The surface this nanobody covers on a response regulator from Rhizorhabdus is made of two loops, the ends of neighbouring helices and part of a strand. It mixes exposed hydrophobic side chains with acidic ones.

Target sequence: MDSQSRDSVVLRMKILFIDDDRMLLGVVGEMLSGIGHQVEMISDPYEAILYSQNKLFDIDLIIADIHMPKMSGITVVRKIREMHPDVAAIFLTGNVDIAVPGTVLRKPCTLAGLEKAIAEVAGGRRQGMVFQA

Starting nanobody: QVQLQESGGGLVQAGGSLRLSCAASGQTSSIIAMGWFRQAPGKEREFVALIRSSSGKTYYADSVQGRFTISRDNAETTVYLQMNSLKPEDTAVYYCAARVRRPDGGLPSITYWGQGTQVTVSS

Computed backbone of the complex, before any changes:
């Protein structure tokens, strides 16, 4: 435990955030950075896949928009997982009818919603730990 | 904890071959994948090759596809990188890495790195 001020933010993840909406990338990226995460923001799904190959063990979590013109976030994550099967993913969507293989967070994103989704994906060691905004 | 020890680096002429080894010790049953990365002077570390522990499936960077082969021993605690048709551009410090499942099953998984072994390919 390095600092008491960080007891409530126990996860520091290296996040690859993929969304073709550059304004959303900026807003959500700043939210994630503000709570202690290291965020790489990429708007082009092909560039995101290349980045993941070059930084394979430096990515803990992918947050991906589902609906992107060049390639869906579901497909992006599937391609990345071919090489990195344990990488966690959260899918963003404005559409409530989509069946996705994983954790989904509906737009618009709030900091509390992001924190909750990240904690759920981070899994089974949540006993006694508290996340704060 | 997992410890990694690389060996097999050295000086070789272009067109030649080398075989790198990486021996893993400690809690090796929790290893999800092992791989090789390299870092040339003045460049960022880049991916070279990966082998998944459960399936044995292998993956390669485009720059080494067809020239390098990653494999593992029967005990699955040592991985190898056979490097053929070496080019001066392959000159780098080569690092072994292991991605390891946390004991509690949570995220993030842990990456352990070796100390690196120098490969120098002269023209």
């Amino acid at each position: 435990m390095d600092s008491q001020s960080r007891d409530s933010v126990v996860l520091r993840m290296k996040i690859l955030f993929i969304d073709d909406d550059r304004m959303l990338l900026g807003v959500v990226g700043e939210m994630l950075s503000g709570i202690g995460h290291q965020v790489e923001m990429i708007s082009d799904p092909y560039e995101a896949i290349l980045y993941s190959q070059n930084k394979l063990f430096d990515i803990d979590l992918i947050i991906a928009d589902i609906h992107m013109p060049k390639m869906s976030g579901i497909t992006v994550v599937r391609k990345i997982r071919e090489m990195h099967p344990d990488v966690a993913a959260i899918f963003l969507t404005g559409n409530v009818d989509i069946a996705v293989p994983g954790t989904v967070l509906r737009k618009p994103c709030t900091l509390a919603g992001l924190e909750k989704a990240i904690a759920e994906v981070a899994g089974g060691r949540r006993q006694g730990m508290v996340f704060q905004a | 904890q997992v410890q990694l020890q690389e060996s097999g680096g050295g000086l070789v002429q272009a067109g030649g071959s080398l075989r790198l080894s990486c021996a893993a010790s400690g809690q090796t049953s929790s290893i999800i994948a092992m791989g090789w990365f390299r870092q040339a002077p003045g460049k960022e570390r880049e991916f070279v090759a990966l082998i998944r522990s459960s399936s044995g499936k292998t993956y390669y960077a485009d720059s080494v596809q067809g020239r390098f082969t990653i494999s593992r021993d029967n005990a699955e605690t040592t991985v190898y990188l056979q490097m053929n048709s070496l080019k001066p551009e392959d000159t780098a410090v080569y690092y072994c890495a292991a991605r390891v499942r946390r004991p509690d099953g949570g995220l993030p998984s842990i990456t352990y790195w070796g100390q690196g072994t120098q490969v120098t390919v002269s023209s």

Residues are numbered sequentially along each chain, not by an antibody scheme. Nothing here is measured in a lab: the structures are predicted, and each effect is called from a model's score for the interface. Every round mutates the template, meaning the best design so far, which is initially the starting nanobody.

Round 1 makes L50Y, G106V and L107R, and the variant is far inferior by the score. In the template, CDR2 Leu50 lies against the target's Leu56, Phe57 and Met83, while CDR3 Leu107 rests on the target's Ala88 and Ala122, sharing a backbone hydrogen bond with the latter. Gly106 only grazes that alanine. Tyrosine may crowd the hydrophobic patch, but the variant cannot be placed reliably, so the cause is uncertain.

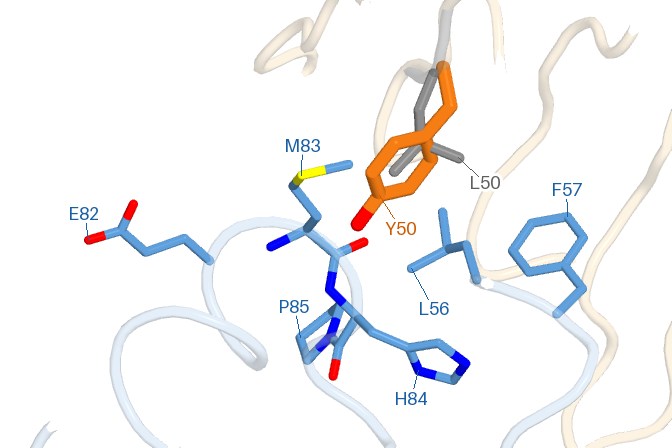
L50Y overlaid on the template's pose near target Leu56, Phe57 and Met83, with the old side chain gray, the new one orange and the target blue. In every panel, a dashed line is a polar contact in that particular model; some don't hold up in repeat predictions, and the text doesn't count them.

In round 2, R52E, Y59L and T111G are predicted to destabilize the complex severely. CDR2 Arg52 meets the target's Pro85, its neighbour Tyr59 hydrogen-bonds to the backbone of target Glu82, and CDR3 Thr111 leans on target Phe57. No dependable pose emerges. Leucine lacks the hydroxyl, glycine lacks a side chain, and glutamate brings negative charge toward an acidic surface, so any of them could contribute.

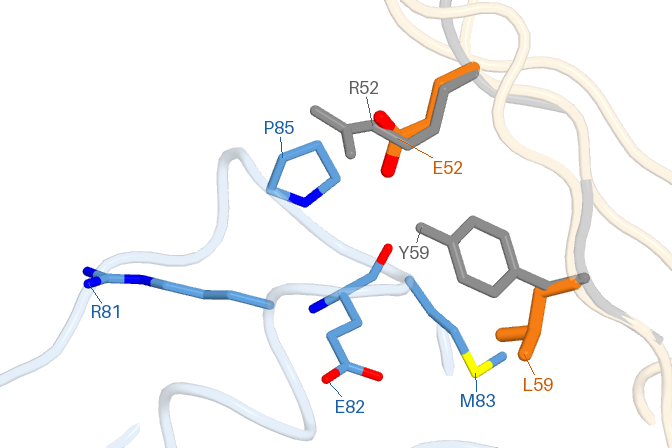
Y59L and R52E overlaid on the template's pose near target Glu82, Met83 and Pro85.

Round 3 combines R99V, D104Y and L107V in CDR3, for a large predicted loss. The template's Arg99 lies against target Phe57, hydrogen-bonds to its backbone and forms salt bridges with target Asp60 and Asp86, whereas Asp104 merely brushes target Arg125. The new binding mode is unresolved, but valine at 99 could supply none of those polar bonds.

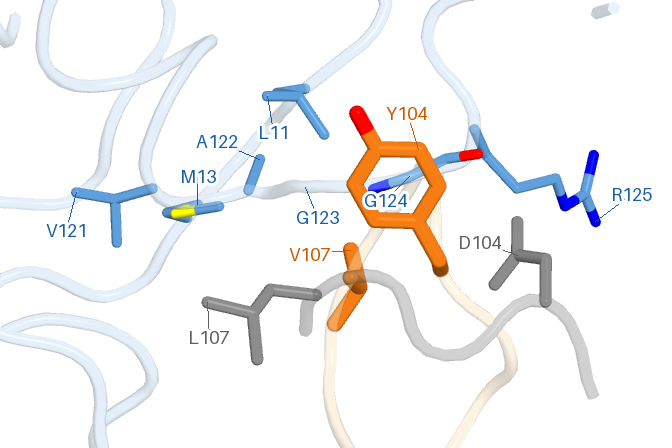
L107V and D104Y overlaid on the template's pose near target Met13, Ala122 and Arg125.

L50V, R99Y and P108G make round 4 far inferior by the score, with no trustworthy pose. Valine offers less surface than Leu50 to the hydrophobic patch, and tyrosine removes the charge at 99. Glycine replaces a proline that sits against target Asp60 and may also loosen CDR3.

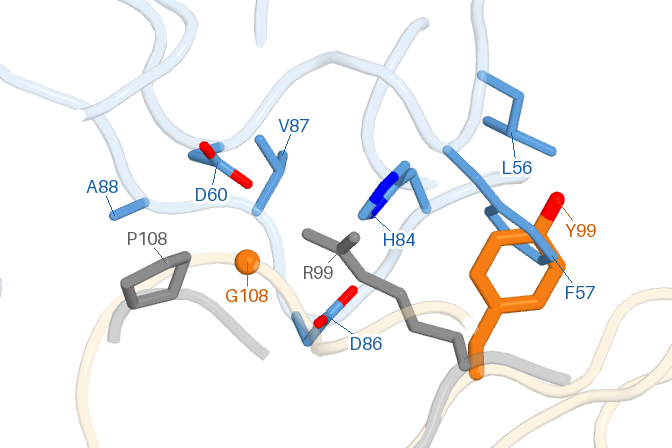
R99Y and P108G overlaid on the template's pose near target Phe57, Asp60 and Asp86.

Round 5 introduces L50W, A97F and R99N, and the predicted loss is steep. All the replaced residues touch the target's Phe57, including the small Ala97 at the base of CDR3. The model cannot settle on a complex. Plausibly the added rings take up space that Phe57 needs, while asparagine is too short and uncharged to stand in for arginine.

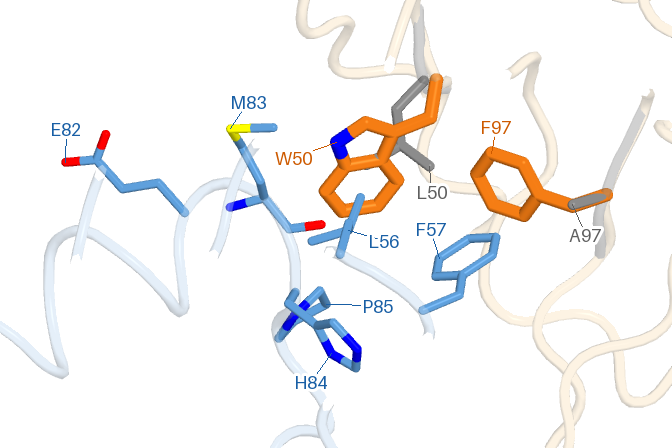
L50W and A97F overlaid on the template's pose near target Leu56, Phe57 and Met83.

With L50I, Y59R and G106K, round 6 is about level with the template by the score. Ile50 keeps the target's Leu56 and Phe57 but loses Met83. Arg59 hydrogen-bonds to target Gln53 instead of the Glu82 backbone, and Lys106 reaches target Gly123. The salt bridge from framework Glu44 to target Lys55 disappears. New and lost contacts seem to balance, and the template is unchanged.

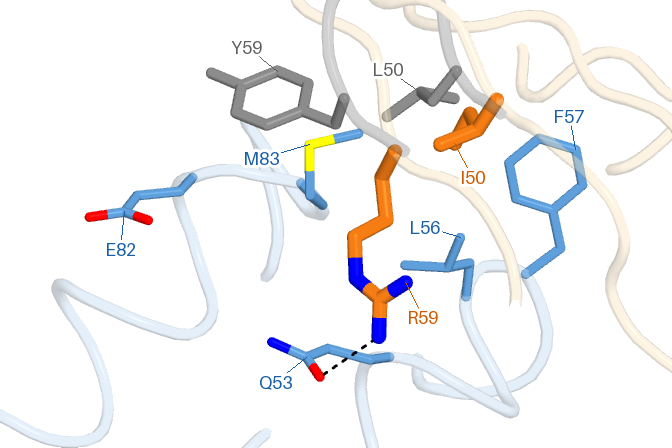
L50I and Y59R near target Gln53, Leu56, Phe57 and Met83.

Round 7 tries L50F, R99K and L107I, which are predicted to destabilize the complex. Lysine preserves the charge that faces the target's aspartates, and the other mutations stay hydrophobic, yet the pose becomes uncertain. Shape may matter as well as chemical class, though no single mutation can be blamed.

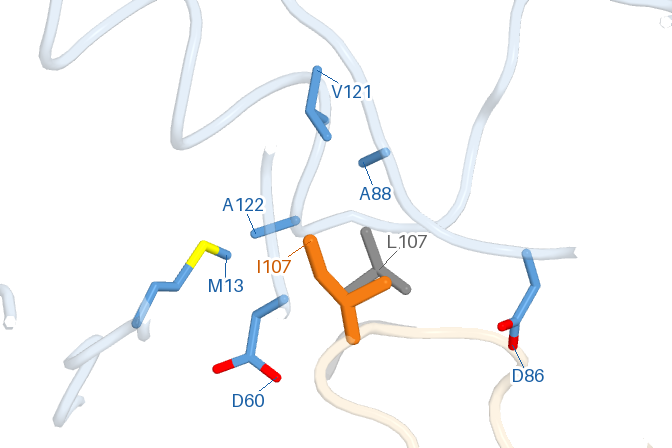
L107I near target Ala88, Val121 and Ala122.

For round 8, L50F, R99L and T111N give a heavy predicted loss. Each alters a side chain touching target Phe57, and leucine cannot reproduce the salt bridges of Arg99. These are likely costs, but there is no reliable structure to confirm them.

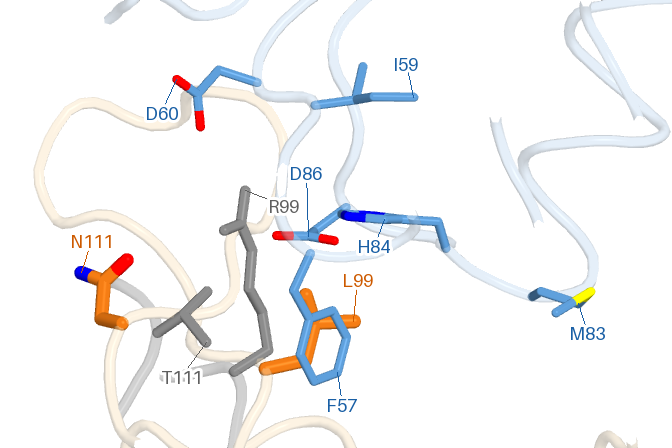
R99L and T111N overlaid on the template's pose near target Phe57, Asp60 and Asp86.

Round 9, with I32N, R99W and T111I, is greatly inferior by the score. CDR1 Ile32 had rested on target Asp86, and Thr111 on target Phe57. The variant's placement is unclear, but tryptophan would put a bulky neutral ring where arginine paired with carboxylates.

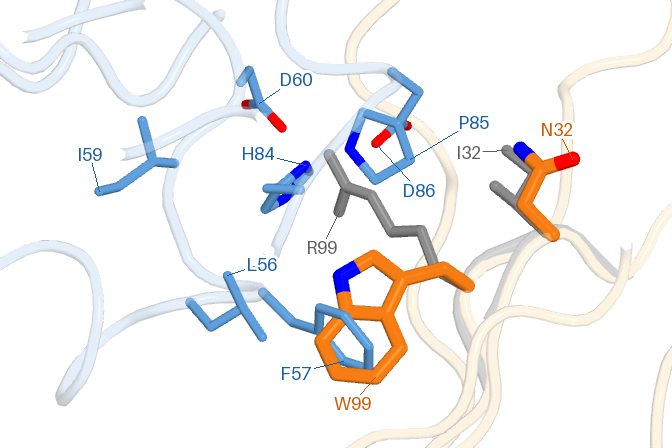
R99W and I32N overlaid on the template's pose near target Phe57, Asp60 and Asp86.

A97Y, R99H and G106I in round 10 are predicted to destabilize the complex strongly, again without a credible pose. Tyrosine may overfill the space beside target Phe57. Histidine, shorter than arginine and mostly neutral, is probably a poor partner for the target's aspartates.

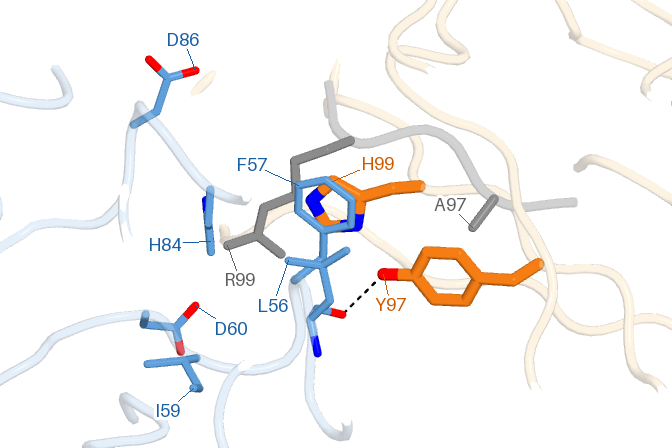
R99H and A97Y near target Phe57, Asp60 and Asp86.

Round 11 pairs L107R with S109N and yields a predicted gain. Arg107 retains the backbone hydrogen bond to target Ala122 and adds a bond to the backbone of target Asp86, which a leucine side chain cannot make. Asn109 only skims target Asp60 and Asp86, where serine had hydrogen-bonded to Asp86. The contacts point toward the arginine, although the pair is not separated. L107R also appeared in round 1, so that loss probably owes more to its companions. Both mutations enter the template.

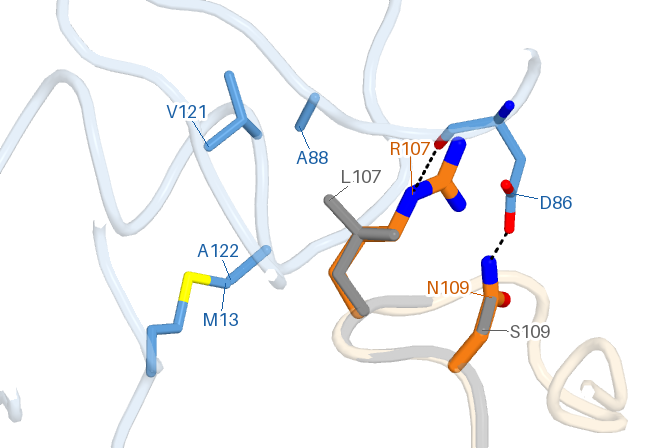
L107R and S109N near target Asp86, Ala88 and Ala122.

In round 12, S30R, R52V and A98E are predicted to stabilize the complex. Position 30 in CDR1 makes no lasting target contact, and position 98 in CDR3 scarcely meets target Phe57, before or after. Val52 stays on target Pro85 but gives up the bond Arg52 makes in this template to the target's Glu82 backbone. Elsewhere, Ile32 reaches target Pro85 and Arg107 gains a salt bridge to target Asp86. The benefit may be indirect, since the mutated residues' own contacts do not explain it. The whole set is carried forward.

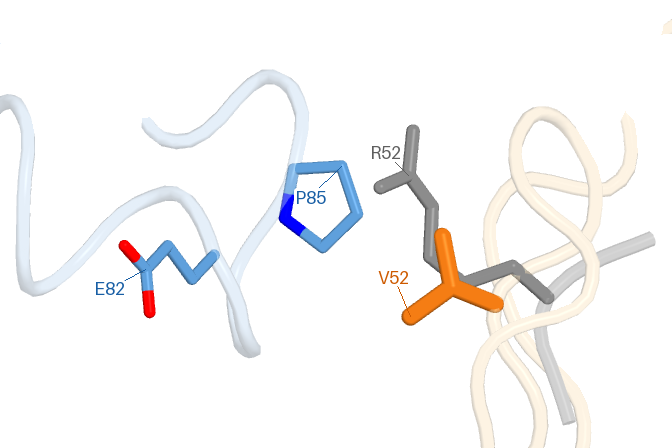
R52V near target Glu82 and Pro85.

Round 13 makes E98M and R107V, a large predicted loss. Met98 is as marginal a contact as glutamate was. Val107 keeps the backbone bond to target Ala122 and touches the target's Met13, Ala88 and Val121, but the hydrogen bond and salt bridge to target Asp86 are gone. Hydrophobic contact apparently does not replace them, though E98M could also contribute.

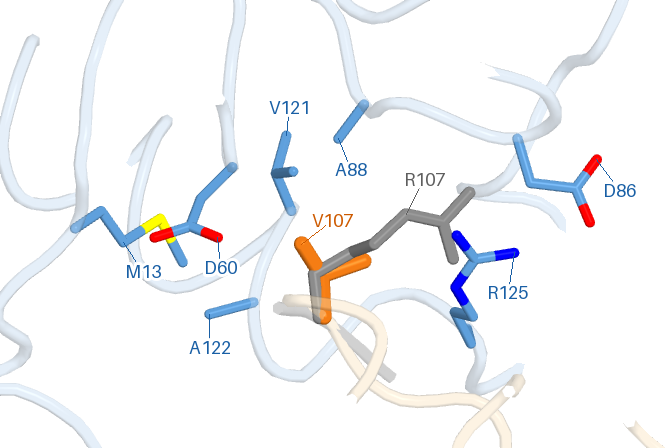
R107V near target Met13, Asp86, Ala88 and Ala122.

Y59S and R99K make round 14 superior by the score, and the nanobody shifts on the target. Ser59 bonds to the backbone of target Gln53, whereas tyrosine lay on target Met83. Lys99 gives up the salt bridge to target Asp60, but bonds to the backbones of target Leu56 and Ile59 and stays against Phe57. Framework Phe37 and Phe47 leave target Leu56, which binder Ala33 now touches. Lysine can thus serve at 99 in this setting, despite round 7. This variant becomes the template.

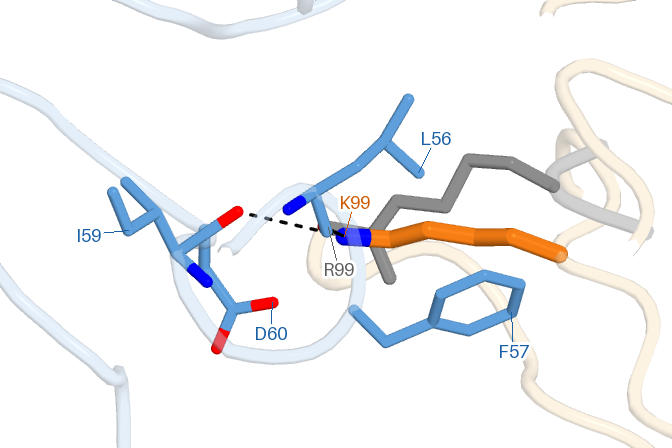
R99K near target Leu56, Phe57, Ile59 and Asp60.

Round 15 applies A33K, S59Y and K99R for a predicted gain, and the pose shifts again. In CDR1, alanine only touched target Leu56, but Lys33 hydrogen-bonds to the target's His84 and to the backbones of Phe57 and Met83. Binder Tyr59 bonds to the target's Glu82 backbone, and Arg99 forms salt bridges with target Asp58, Asp60 and Asp86. Framework Phe47 adds a backbone bond to target Asn54.

Because positions 59 and 99 revert, this design differs from the round 12 template only by A33K. That isolates the lysine as beneficial, probably because it is long enough to reach polar groups on both target loops. The design is adopted as the template.

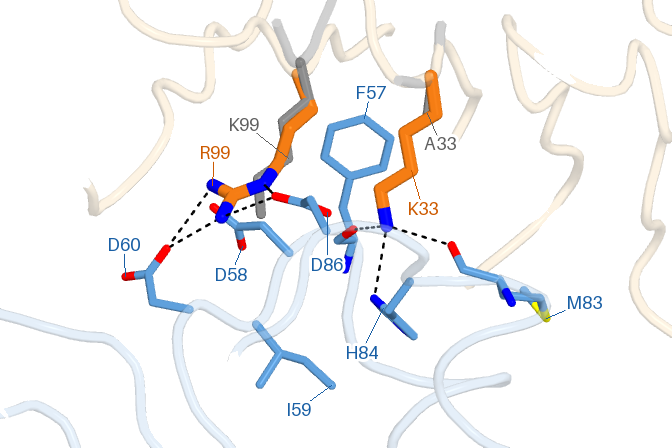
K99R and A33K near target Phe57, Asp58, Asp60, Met83, His84 and Asp86.

Round 16 brings I32V, R99S and T111Y, and is far inferior by the score. Val32 preserves the contacts with target Pro85 and Asp86. Ser99 still touches target Phe57 but loses every salt bridge, and Tyr111 bonds to target Asp60 where threonine bonded to Asp58. Lys33 also loses its bond to the target's Met83 backbone. Removing the long cation from the acidic cluster is the likeliest cause.

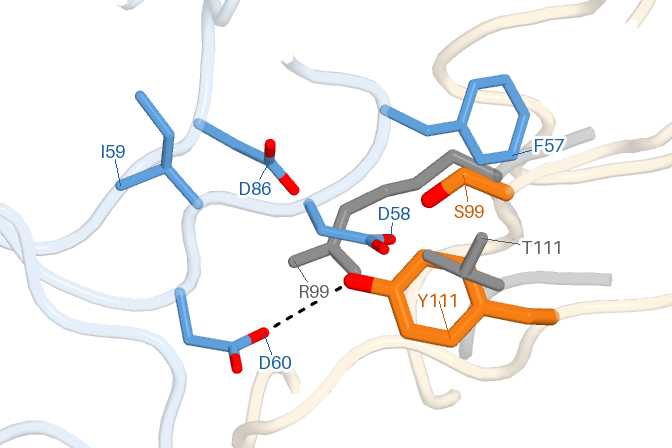
R99S and T111Y near target Phe57, Asp58, Asp60 and Asp86.

In round 17, K33F and N109R are predicted to destabilize the complex sharply. Phe33 touches target Phe57 but makes none of the lysine's hydrogen bonds. Asn109, which in this template hydrogen-bonds to target Asp86, gives way to an arginine that forms a salt bridge there, as binder Arg101 now does too. Meanwhile Arg99 loses target Asp58, and Leu50 loses target Phe57. Extra charge pairing at Asp86 does not appear to compensate.

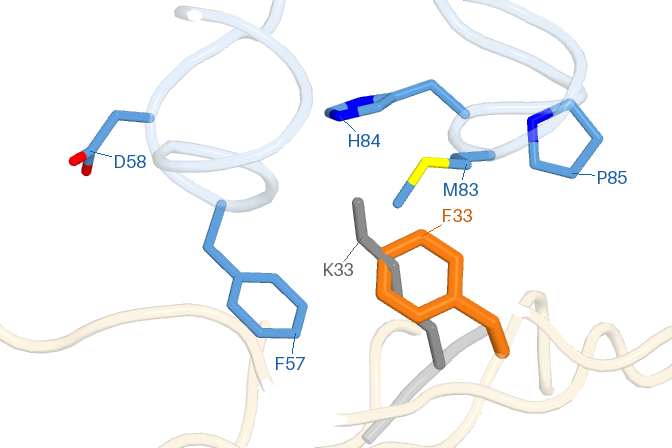
K33F near target Phe57, Met83 and His84.

E98A and N109G give round 18 a large predicted loss. Position 98 remains peripheral, while Gly109 cannot keep the side-chain bond to target Asp86. Arg99 loses its salt bridge to target Asp58, Phe47 loses its backbone bond to target Asn54, and Arg107 comes close to the like-charged target Arg81. One or both replaced residues may help hold CDR3 in place.

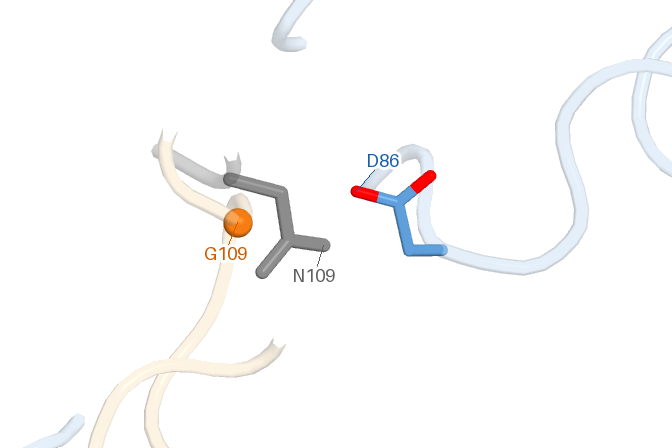
N109G near target Asp86.

The best design overall is that of round 15, carrying S30R, A33K, R52V, A98E, L107R and S109N. It is far superior to the start by the score, and its interface is predicted with confidence.

Final nanobody: QVQLQESGGGLVQAGGSLRLSCAASGQTSRIIKMGWFRQAPGKEREFVALIVSSSGKTYYADSVQGRFTISRDNAETTVYLQMNSLKPEDTAVYYCAERVRRPDGGRPNITYWGQGTQVTVSS

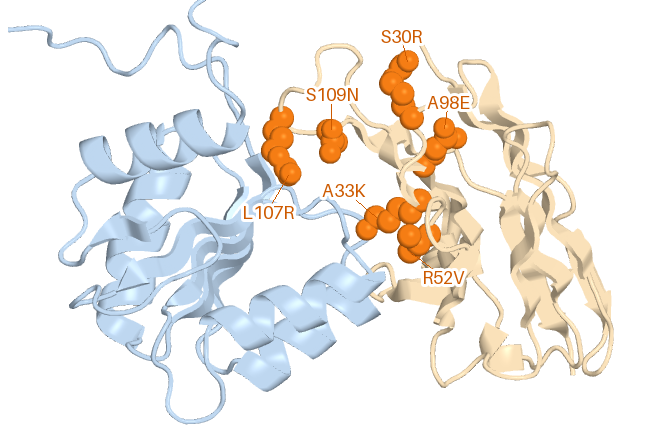
The whole final complex, with the target pale blue, the binder pale orange and side chains that differ from the start as orange spheres.

The predictions favor a binder that encloses the target's Phe57 and Met83 and surrounds them with polar bonds. Framework Phe37, Phe47 and Trp113 form the hydrophobic lining together with Leu50, Ala97 and Thr111. Position 50 seems to suit leucine or isoleucine, and 97 is best left small. Every variant with a ring at either site scores lower, though always alongside other mutations.

For the target's Asp58, Asp60 and Asp86, the predictions favor a long cation at binder position 99: arginine, or lysine in a shifted pose. Lysine at 33, which reaches the target's His84 and nearby backbone, is the best-isolated improvement. Arginine at 107 links the target's Asp86 and Ala122, supported by asparagine at 109. Position 59 is more permissive, with tyrosine reaching the target's Glu82 backbone, and serine or arginine turning to Gln53.

The changes to avoid, on these predictions, are neutral residues at 99, crowding around the target's Phe57, and trading the hydrogen-bond donors at 33 and 107 for hydrophobic side chains. Glu98 is also worth keeping despite its minimal contact, since both variants that replace it fare much worse, albeit each with another mutation.